Designing a nanobody against a PqqD family protein

The target, a PqqD family protein from unclassified Theionarchaea: MNVSDTDVFKALTELIVMSEEEDGIYLYNFNTGREYTTNNTGKEILELCGDKTVREIAEIMAERHEGDFDFVLQDVKNFFEMVLEAGFVEKGDTE

The starting nanobody: DVQLVESGGGLVQAGGSLRLSCAASGFFLRNYNMYWGRQAPGKGREWVSGIYSNTGSTAYASSVKGRFTISRDNAKNTLYLQMNNLKPEDTALYYCVKADGFPALGPYDDDPFDYWGQGTQVTVSS

The predicted pose of the binder on its target:
Amino acid sequence: MNVSDTDVFKALTELIVMSEEEDGIYLYNFNTGREYTTNNTGKEILELCGDKTVREIAEIMAERHEGDFDFVLQDVKNFFEMVLEAGFVEKGDTE
Amino acid sequence: DVQLVESGGGLVQAGGSLRLSCAASGFFLRNYNMYWGRQAPGKGREWVSGIYSNTGSTAYASSVKGRFTISRDNAKNTLYLQMNNLKPEDTALYYCVKADGFPALGPYDDDPFDYWGQGTQVTVSS
């Protein structure tokens, strides 16, 4: 599945749990039974989504962390590919 | 007992090539996003390249795109960075990094869930 720069994602907050655990940031989806662990950067991206495009999130992350934009954009896109496929987000409005 | 051991660094003239290796133990490389970072003398750490466990797709910093290639050999549990057309600006200590968790991203700060190797020195003379 391809994630585009202009996509907007929304966390499925009514269906998921996110909690900080001893070995990572735990994600669980009550509908699918899927569970994953992410790191603090993944948590930050999920907190930023909802009303921002993938590109806008990458811009914010690159600025906050003094990162190379091209690298950060690919990292963010890969993250959304994974969490979309796993059922933790859905595509929202595209503009 | 996660271990990442980088090797392949050295002194090389500008325009030359080096291939870095990162031997991983204590986990299977194919299950994690893996990254190369670097730190030049007197500067902060910066991200160079990443390879993603879910797709095998790759990411590169703009400063190295077209010159560096990240790859992995899952059978040998080894990550590689092929560095071509090296420039003095590439002089740095290069680190192999395991992003902990799945899905996980490259560490942009000191993230307690991520693991860094010891590093291998690359020095590019003009």
């Amino acid at each position: 599945m391809n994630v585009s720069d202009t996509d907007v994602f929304k966390a499925l907050t009514e269906l998921i749990v996110m909690s900080e655990e001893e070995d990572g940031i735990y994600l669980y989806n009550f509908n699918t039974g899927r569970e994953y662990t992410t790191n603090n950067t993944g948590k930050e991206i999920l907190e930023l989504c909802g009303d921002k495009t993938v590109r806008e999130i990458a811009e914010i992350m690159a600025e906050r962390h003094e990162g190379d934009f091209d690298f950060v954009l690919q990292d963010v896109k890969n993250f959304f590919e994974m969490v979309l496929e796993a059922g933790f987000v859905e595509k929202g409005d595209t503009e | 007992d996660v271990q990442l051991v980088e090797s392949g660094g050295g002194l090389v003239q500008a325009g030359g090539s080096l291939r870095l290796s990162c031997a991983a133990s204590g986990f299977f490389l194919r299950n994690y996003n893996m990254y190369w970072g670097r730190q030049a003398p007197g500067k902060g750490r910066e991200w160079v390249s990443g390879i993603y466990s879910n797709t095998g797709s790759t990411a590169y910093a703009s400063s190295v795109k077209g010159r560096f290639t990240i790859s992995r050999d899952n059978a040998k549990n080894t990550l590689y960075l092929q560095m071509n057309n090296l420039k003095p600006e590439d002089t740095a200590l290069y680190y192999c990094v395991k992003a902990d968790g799945f899905p996980a991203l490259g560490p942009y700060d000191d993230d307690p869930f991520d693991y860094w190797g010891q590093g291998t020195q690359v020095t590019v003379s003009s």

The site combines helical target residues, including T41, H65, F71, D75, N78, F79 and M82, with the Y36–T38 strand and loop residues such as N39 and D68. The nanobody's CDR1, CDR2 and framework meet the stretch from D68 to M82, while CDR3 reaches from there toward the strand. Numbering is sequential along each chain and follows no antibody scheme.

All structures and changes in binding described here are computational predictions, not experimental observations. Each step mutates the parent sequence, meaning the best design so far, and its mutations are kept only if it comes out ahead.

1. What do A104G and L105H do in CDR3? The pair comes out far behind in the prediction, with no reliable binding position. A104 has no lasting contact in the parent sequence, but L105 rests against target T41, I45, D75 and F79. A polar histidine ring may suit that partly hydrophobic surface poorly, though the two mutations are not separated here.

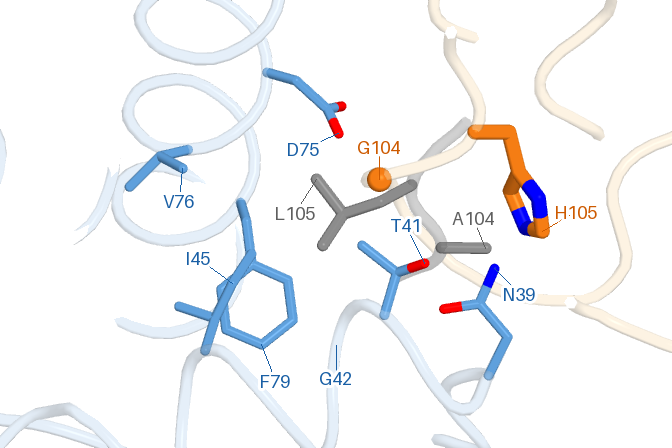
L105H and A104G near target T41, I45, D75 and F79, with old side chains gray, new ones orange and target residues blue. The close-ups each come from a single predicted structure, whose polar contacts are dashed; only those that persist from model to model count as bonds in the text.

2. How does Y52Q fare in CDR2? It falls far behind in the prediction. The tyrosine lies against target Q74, D75 and N78 and hydrogen-bonds to both the side chain and backbone of D75. With glutamine, the nanobody cannot be placed confidently, suggesting that a flexible amide cannot replace the ring and its hydroxyl.

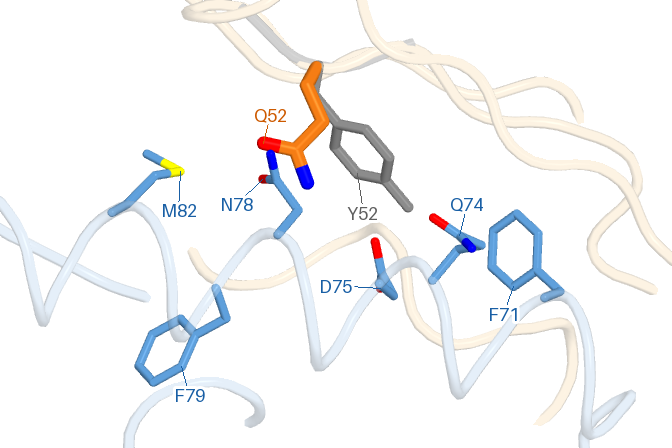
Y52Q laid onto the parent's pose, near target Q74, D75 and N78.

3. What if A104G is paired with D114Y, also in CDR3? This design comes out far ahead in the prediction and becomes the parent sequence. G104 now brushes target T38, N39 and F79, while Y114 trades a hydrogen bond to N39 for a light touch. Binder D111 gains a hydrogen bond to target N39, and binder F113 meets target T37. Glycine's flexibility or the removed charge may help the loop settle, but neither mutation can be credited alone.

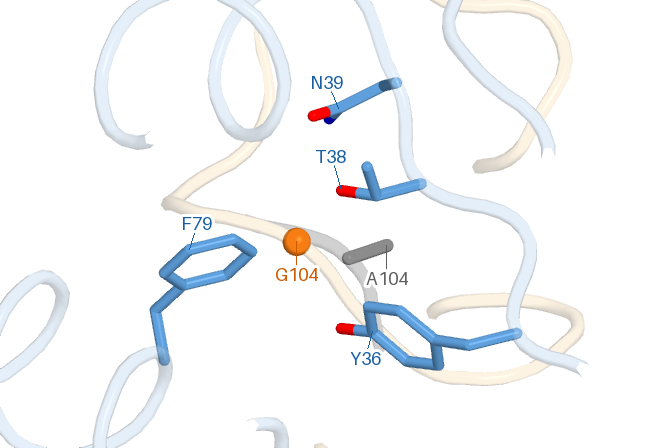
A104G beside target Y36, T38, N39 and F79.

4. What comes of L105V and Y114F in CDR3? The prediction puts them about level with the parent sequence, which stays. The shorter valine keeps target T41 and D75, loses M61 and adds a backbone hydrogen bond to T41. F114 grazes target N39 as tyrosine does, while binder Y52 loses its packing against target D75. The gains and losses may cancel.

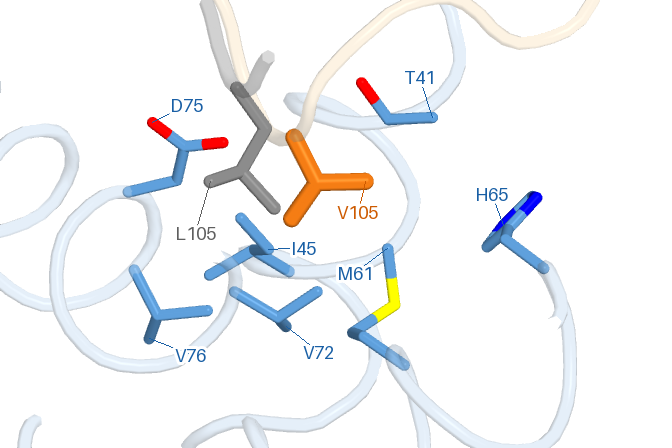
L105V among target T41, M61, V72 and D75.

5. How about Y52R in CDR2 with D111L in CDR3? Together they land far behind in the prediction, without a dependable pose. They remove the tyrosine bonded to target D75 and the aspartate bonded to target N39. Arginine could in principle pair with D75, but step 2 suggests that losing the tyrosine is damaging enough.

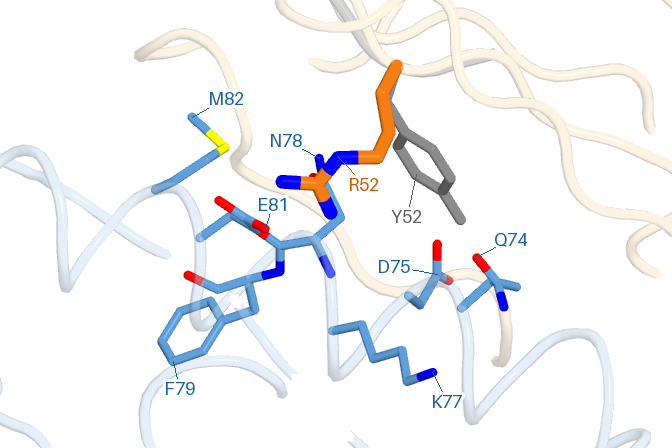
Y52R laid onto the parent's pose, near target D75, N78 and E81.

6. Does N54Q in CDR2 change anything? It comes out behind in the prediction. The asparagine hydrogen-bonds to target N78, whereas the longer glutamine only skims M82, and binder N33 also loses its bond to N78. The contacts do not settle whether the cost lies in those bonds or in accommodating glutamine.

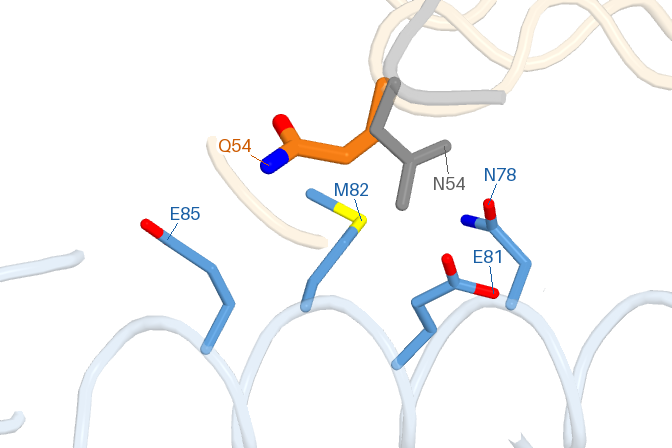
N54Q near target N78, E81, M82 and E85.

7. What happens with N33L, T58L and D111L, one in each CDR? The prediction leaves this design far behind and finds no convincing placement. In the parent sequence, N33 and D111 hydrogen-bond to target N78 and N39 respectively, and T58 has no stable contact. Leucine side chains cannot make such bonds, but the responsible mutation is unclear.

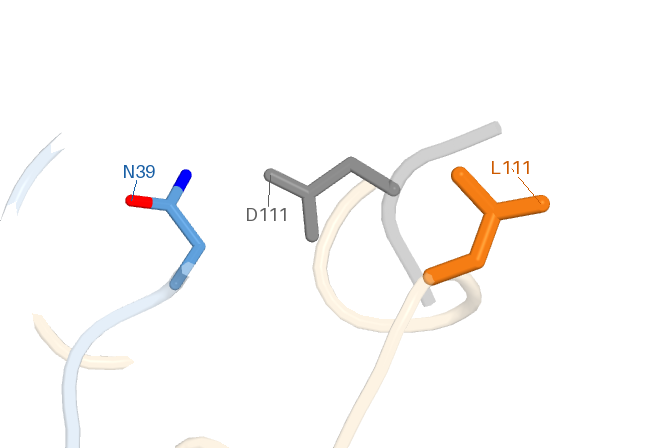
D111L laid onto the parent's pose, beside target N39.

8. Where does Y52Q lead when combined with Y108S in CDR3? It comes out far behind in the prediction, with no settled pose. Besides the tyrosine at target D75, the binder gives up a ring resting on target H65. Since Y52Q is costly alone, this says little about serine.

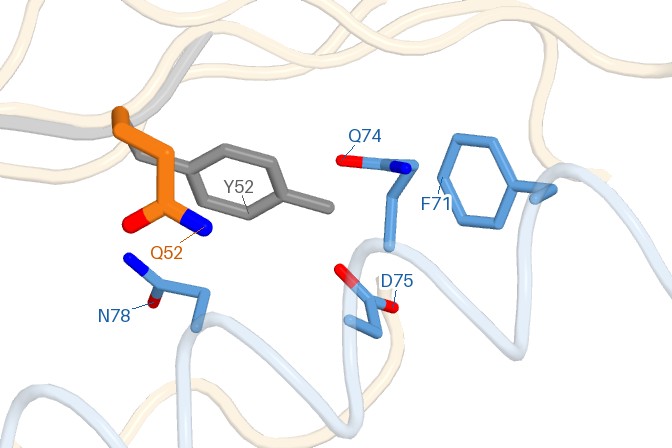
Y52Q laid onto the parent's pose, near target F71, Q74, D75 and N78.

9. How do L105Y and Y114E perform in CDR3? They trail far behind in the prediction, and the nanobody's position is uncertain. Tyrosine may be too bulky for leucine's place among target T41, M61 and D75. Glutamate also returns a negative charge to a position bordering target N39, so either could contribute.

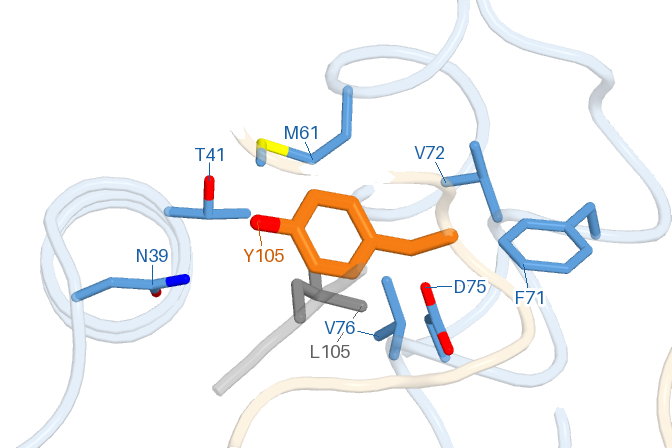
L105Y laid onto the parent's pose, near target T41, M61 and D75.

10. What does L105I do alone? It comes out ahead in the prediction and joins the parent sequence. Isoleucine keeps target T41, M61 and D75, adds H65 and V72, and hydrogen-bonds through its backbone to T41, although binder N33 loses its bond to target N78. The side chain is the same size but branches nearer the backbone, which apparently fits this pocket better.

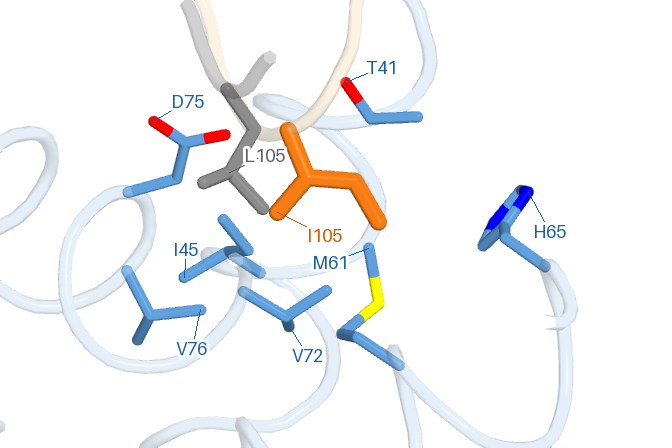
L105I among target T41, M61, H65, V72 and D75.

11. What follows from A59W in CDR2 with I105H and G106R in CDR3? The trio ends far behind in the prediction, lacking a trustworthy pose. In the parent sequence, A59 sits against target F71 and Q74, I105 fills its pocket, and G106 just reaches target D75. Larger side chains may crowd these places, and histidine again replaces a hydrophobic residue at 105.

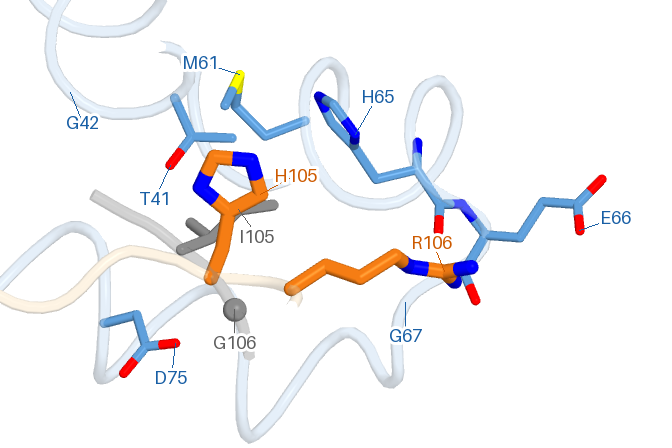
I105H and G106R laid onto the parent's pose, near target T41, M61, H65 and D75.

12. What is the effect of Y35L in CDR1 with I105E in CDR3? The design comes out far behind in the prediction. L35 still meets target F71. E105 hydrogen-bonds to target H65 but loses the other pocket contacts and sits near the like-charged target E44. The pose shifts, and despite new contacts elsewhere, binder Y52 and F102 lose their bonds to the backbones of target D75 and T37. Charge at 105 is a plausible cause.

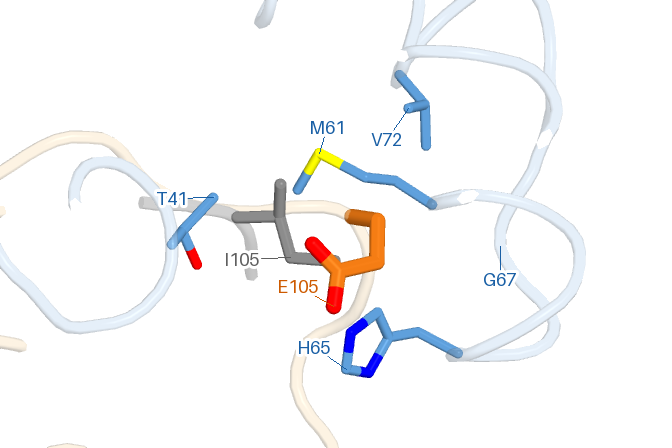
I105E near target T41, M61, H65 and V72, with the old binder laid onto the new pose.

13. How does Y52N in CDR2 combine with I105L and D111N in CDR3? In the prediction it drops far behind, with no clear binding position. The mutations reverse step 10, neutralize the aspartate at target N39 and put a short amide in place of the tyrosine at target D75. Step 2 makes that last change a likely contributor.

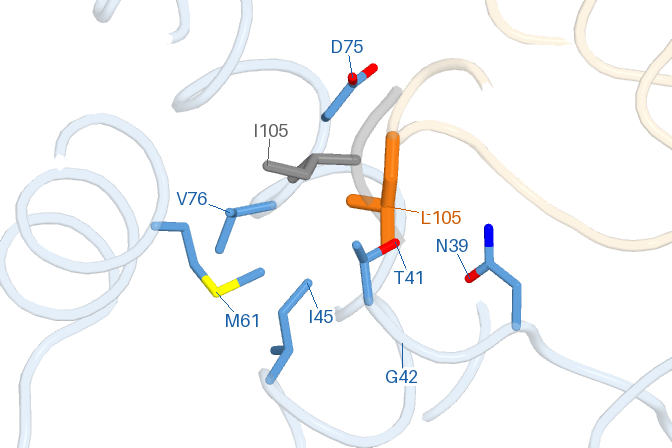
I105L laid onto the parent's pose, near target T41, I45, M61 and D75.

14. What about N54R in CDR2 with F102I and D111S in CDR3? They come out ahead in the prediction, and all are kept. I102 loses target A86 but retains packing against Y36, F79, M82 and V83 and backbone hydrogen bonds to T37 and T38, so a ring seems unnecessary. Positions 54 and 111 give up their bonds to target E85 and N39. Meanwhile binder D109 engages target N39 and the N40 backbone, and binder Y108 reaches target G67. This adjustment may explain the gain, but no mutation is isolated.

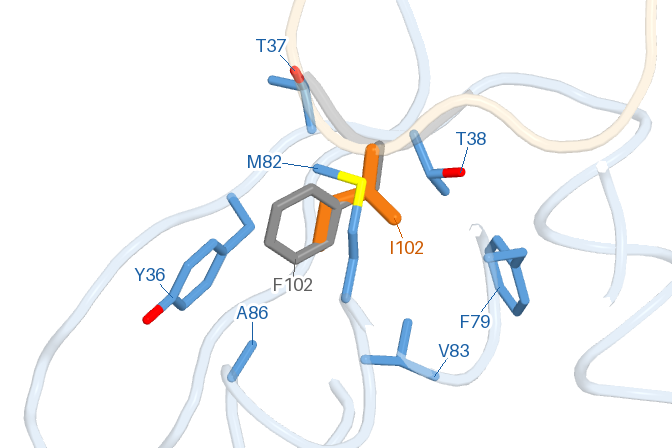
F102I beside target Y36, T37, F79, M82 and V83.

15. Where do G50T in CDR2 and F113A in CDR3 leave the design? It comes out far behind in the prediction. F113 covers target T37, T38 and N39, whereas alanine scarcely reaches N39, and binder D109 loses its recent gains. T50 lightly touches target F71 and D75, while binder Y35 leaves F71. Uncovering the strand may be costly, though threonine could share the blame.

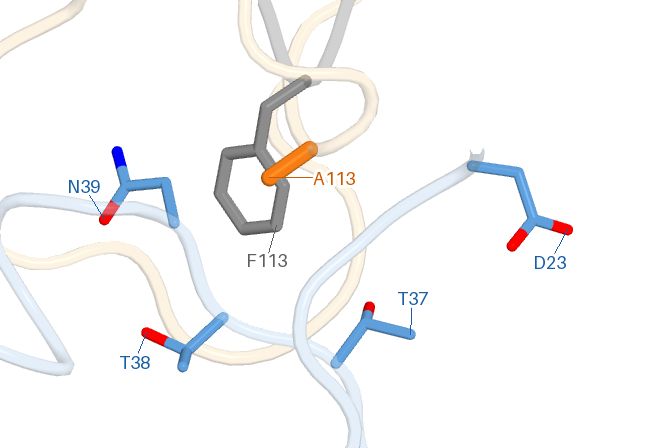
F113A near target D23, T37, T38 and N39.

16. What do T58L in CDR2 and G101A and Y114H in CDR3 bring? The prediction places them far behind. L58 grazes target Q74, while positions 101 and 114 lose their faint contacts with target T37, M82 and N39. Binder I102 loses its backbone bond to target T37 and its packing against F79 and V83. Alanine may distort the loop next to I102, though it is not tested alone.

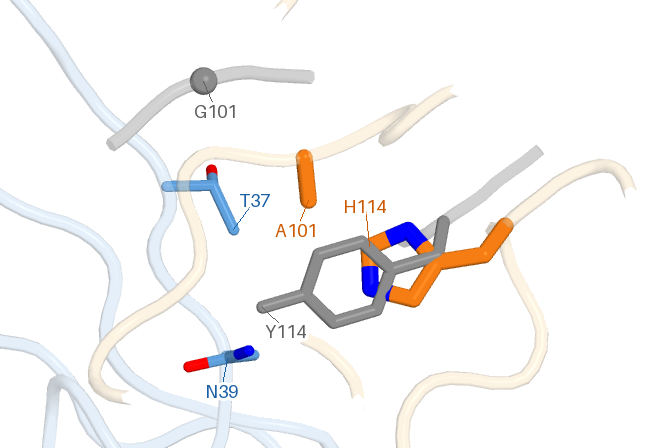
G101A and Y114H near target T37 and N39.

The best design comes from step 14 and carries N54R, F102I, A104G, L105I, D111S and D114Y. It comes out far ahead of the start in the prediction, with a confidently modelled interface.

Its sequence: DVQLVESGGGLVQAGGSLRLSCAASGFFLRNYNMYWGRQAPGKGREWVSGIYSRTGSTAYASSVKGRFTISRDNAKNTLYLQMNNLKPEDTALYYCVKADGIPGIGPYDDSPFYYWGQGTQVTVSS

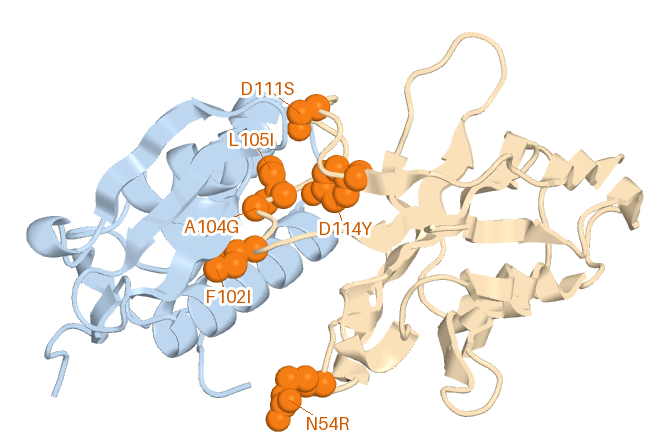
The final complex, with the target pale blue, the binder pale orange and side chains that differ from the start as orange spheres.

The predictions favor a binder whose CDR3 supplies well-fitted hydrophobic side chains. Isoleucine at 105 sits among target T41, M61, H65, V72 and D75. Isoleucine or phenylalanine at 102 covers target Y36, F79, M82 and V83 while its backbone bonds to the strand, and F113 lies across target T37–N39. Glycines at 101, 104 and 106 may let the loop fit, although that evidence comes from combined mutations.

Outside CDR3, the predictions favor tyrosine at 52, hydrogen-bonded to target D75. Binder Y35, W47 and A59 surround target F71, while binder S62 and D109 add hydrogen bonds to target D68 and N40. Designs fall behind when they replace Y52, put a ring or a negative charge at 105, shrink F113, or enlarge small residues near the interface. Side-chain hydrogen bonds from positions 33, 54, 111 and 114 appear more negotiable, since the best predicted design does without them.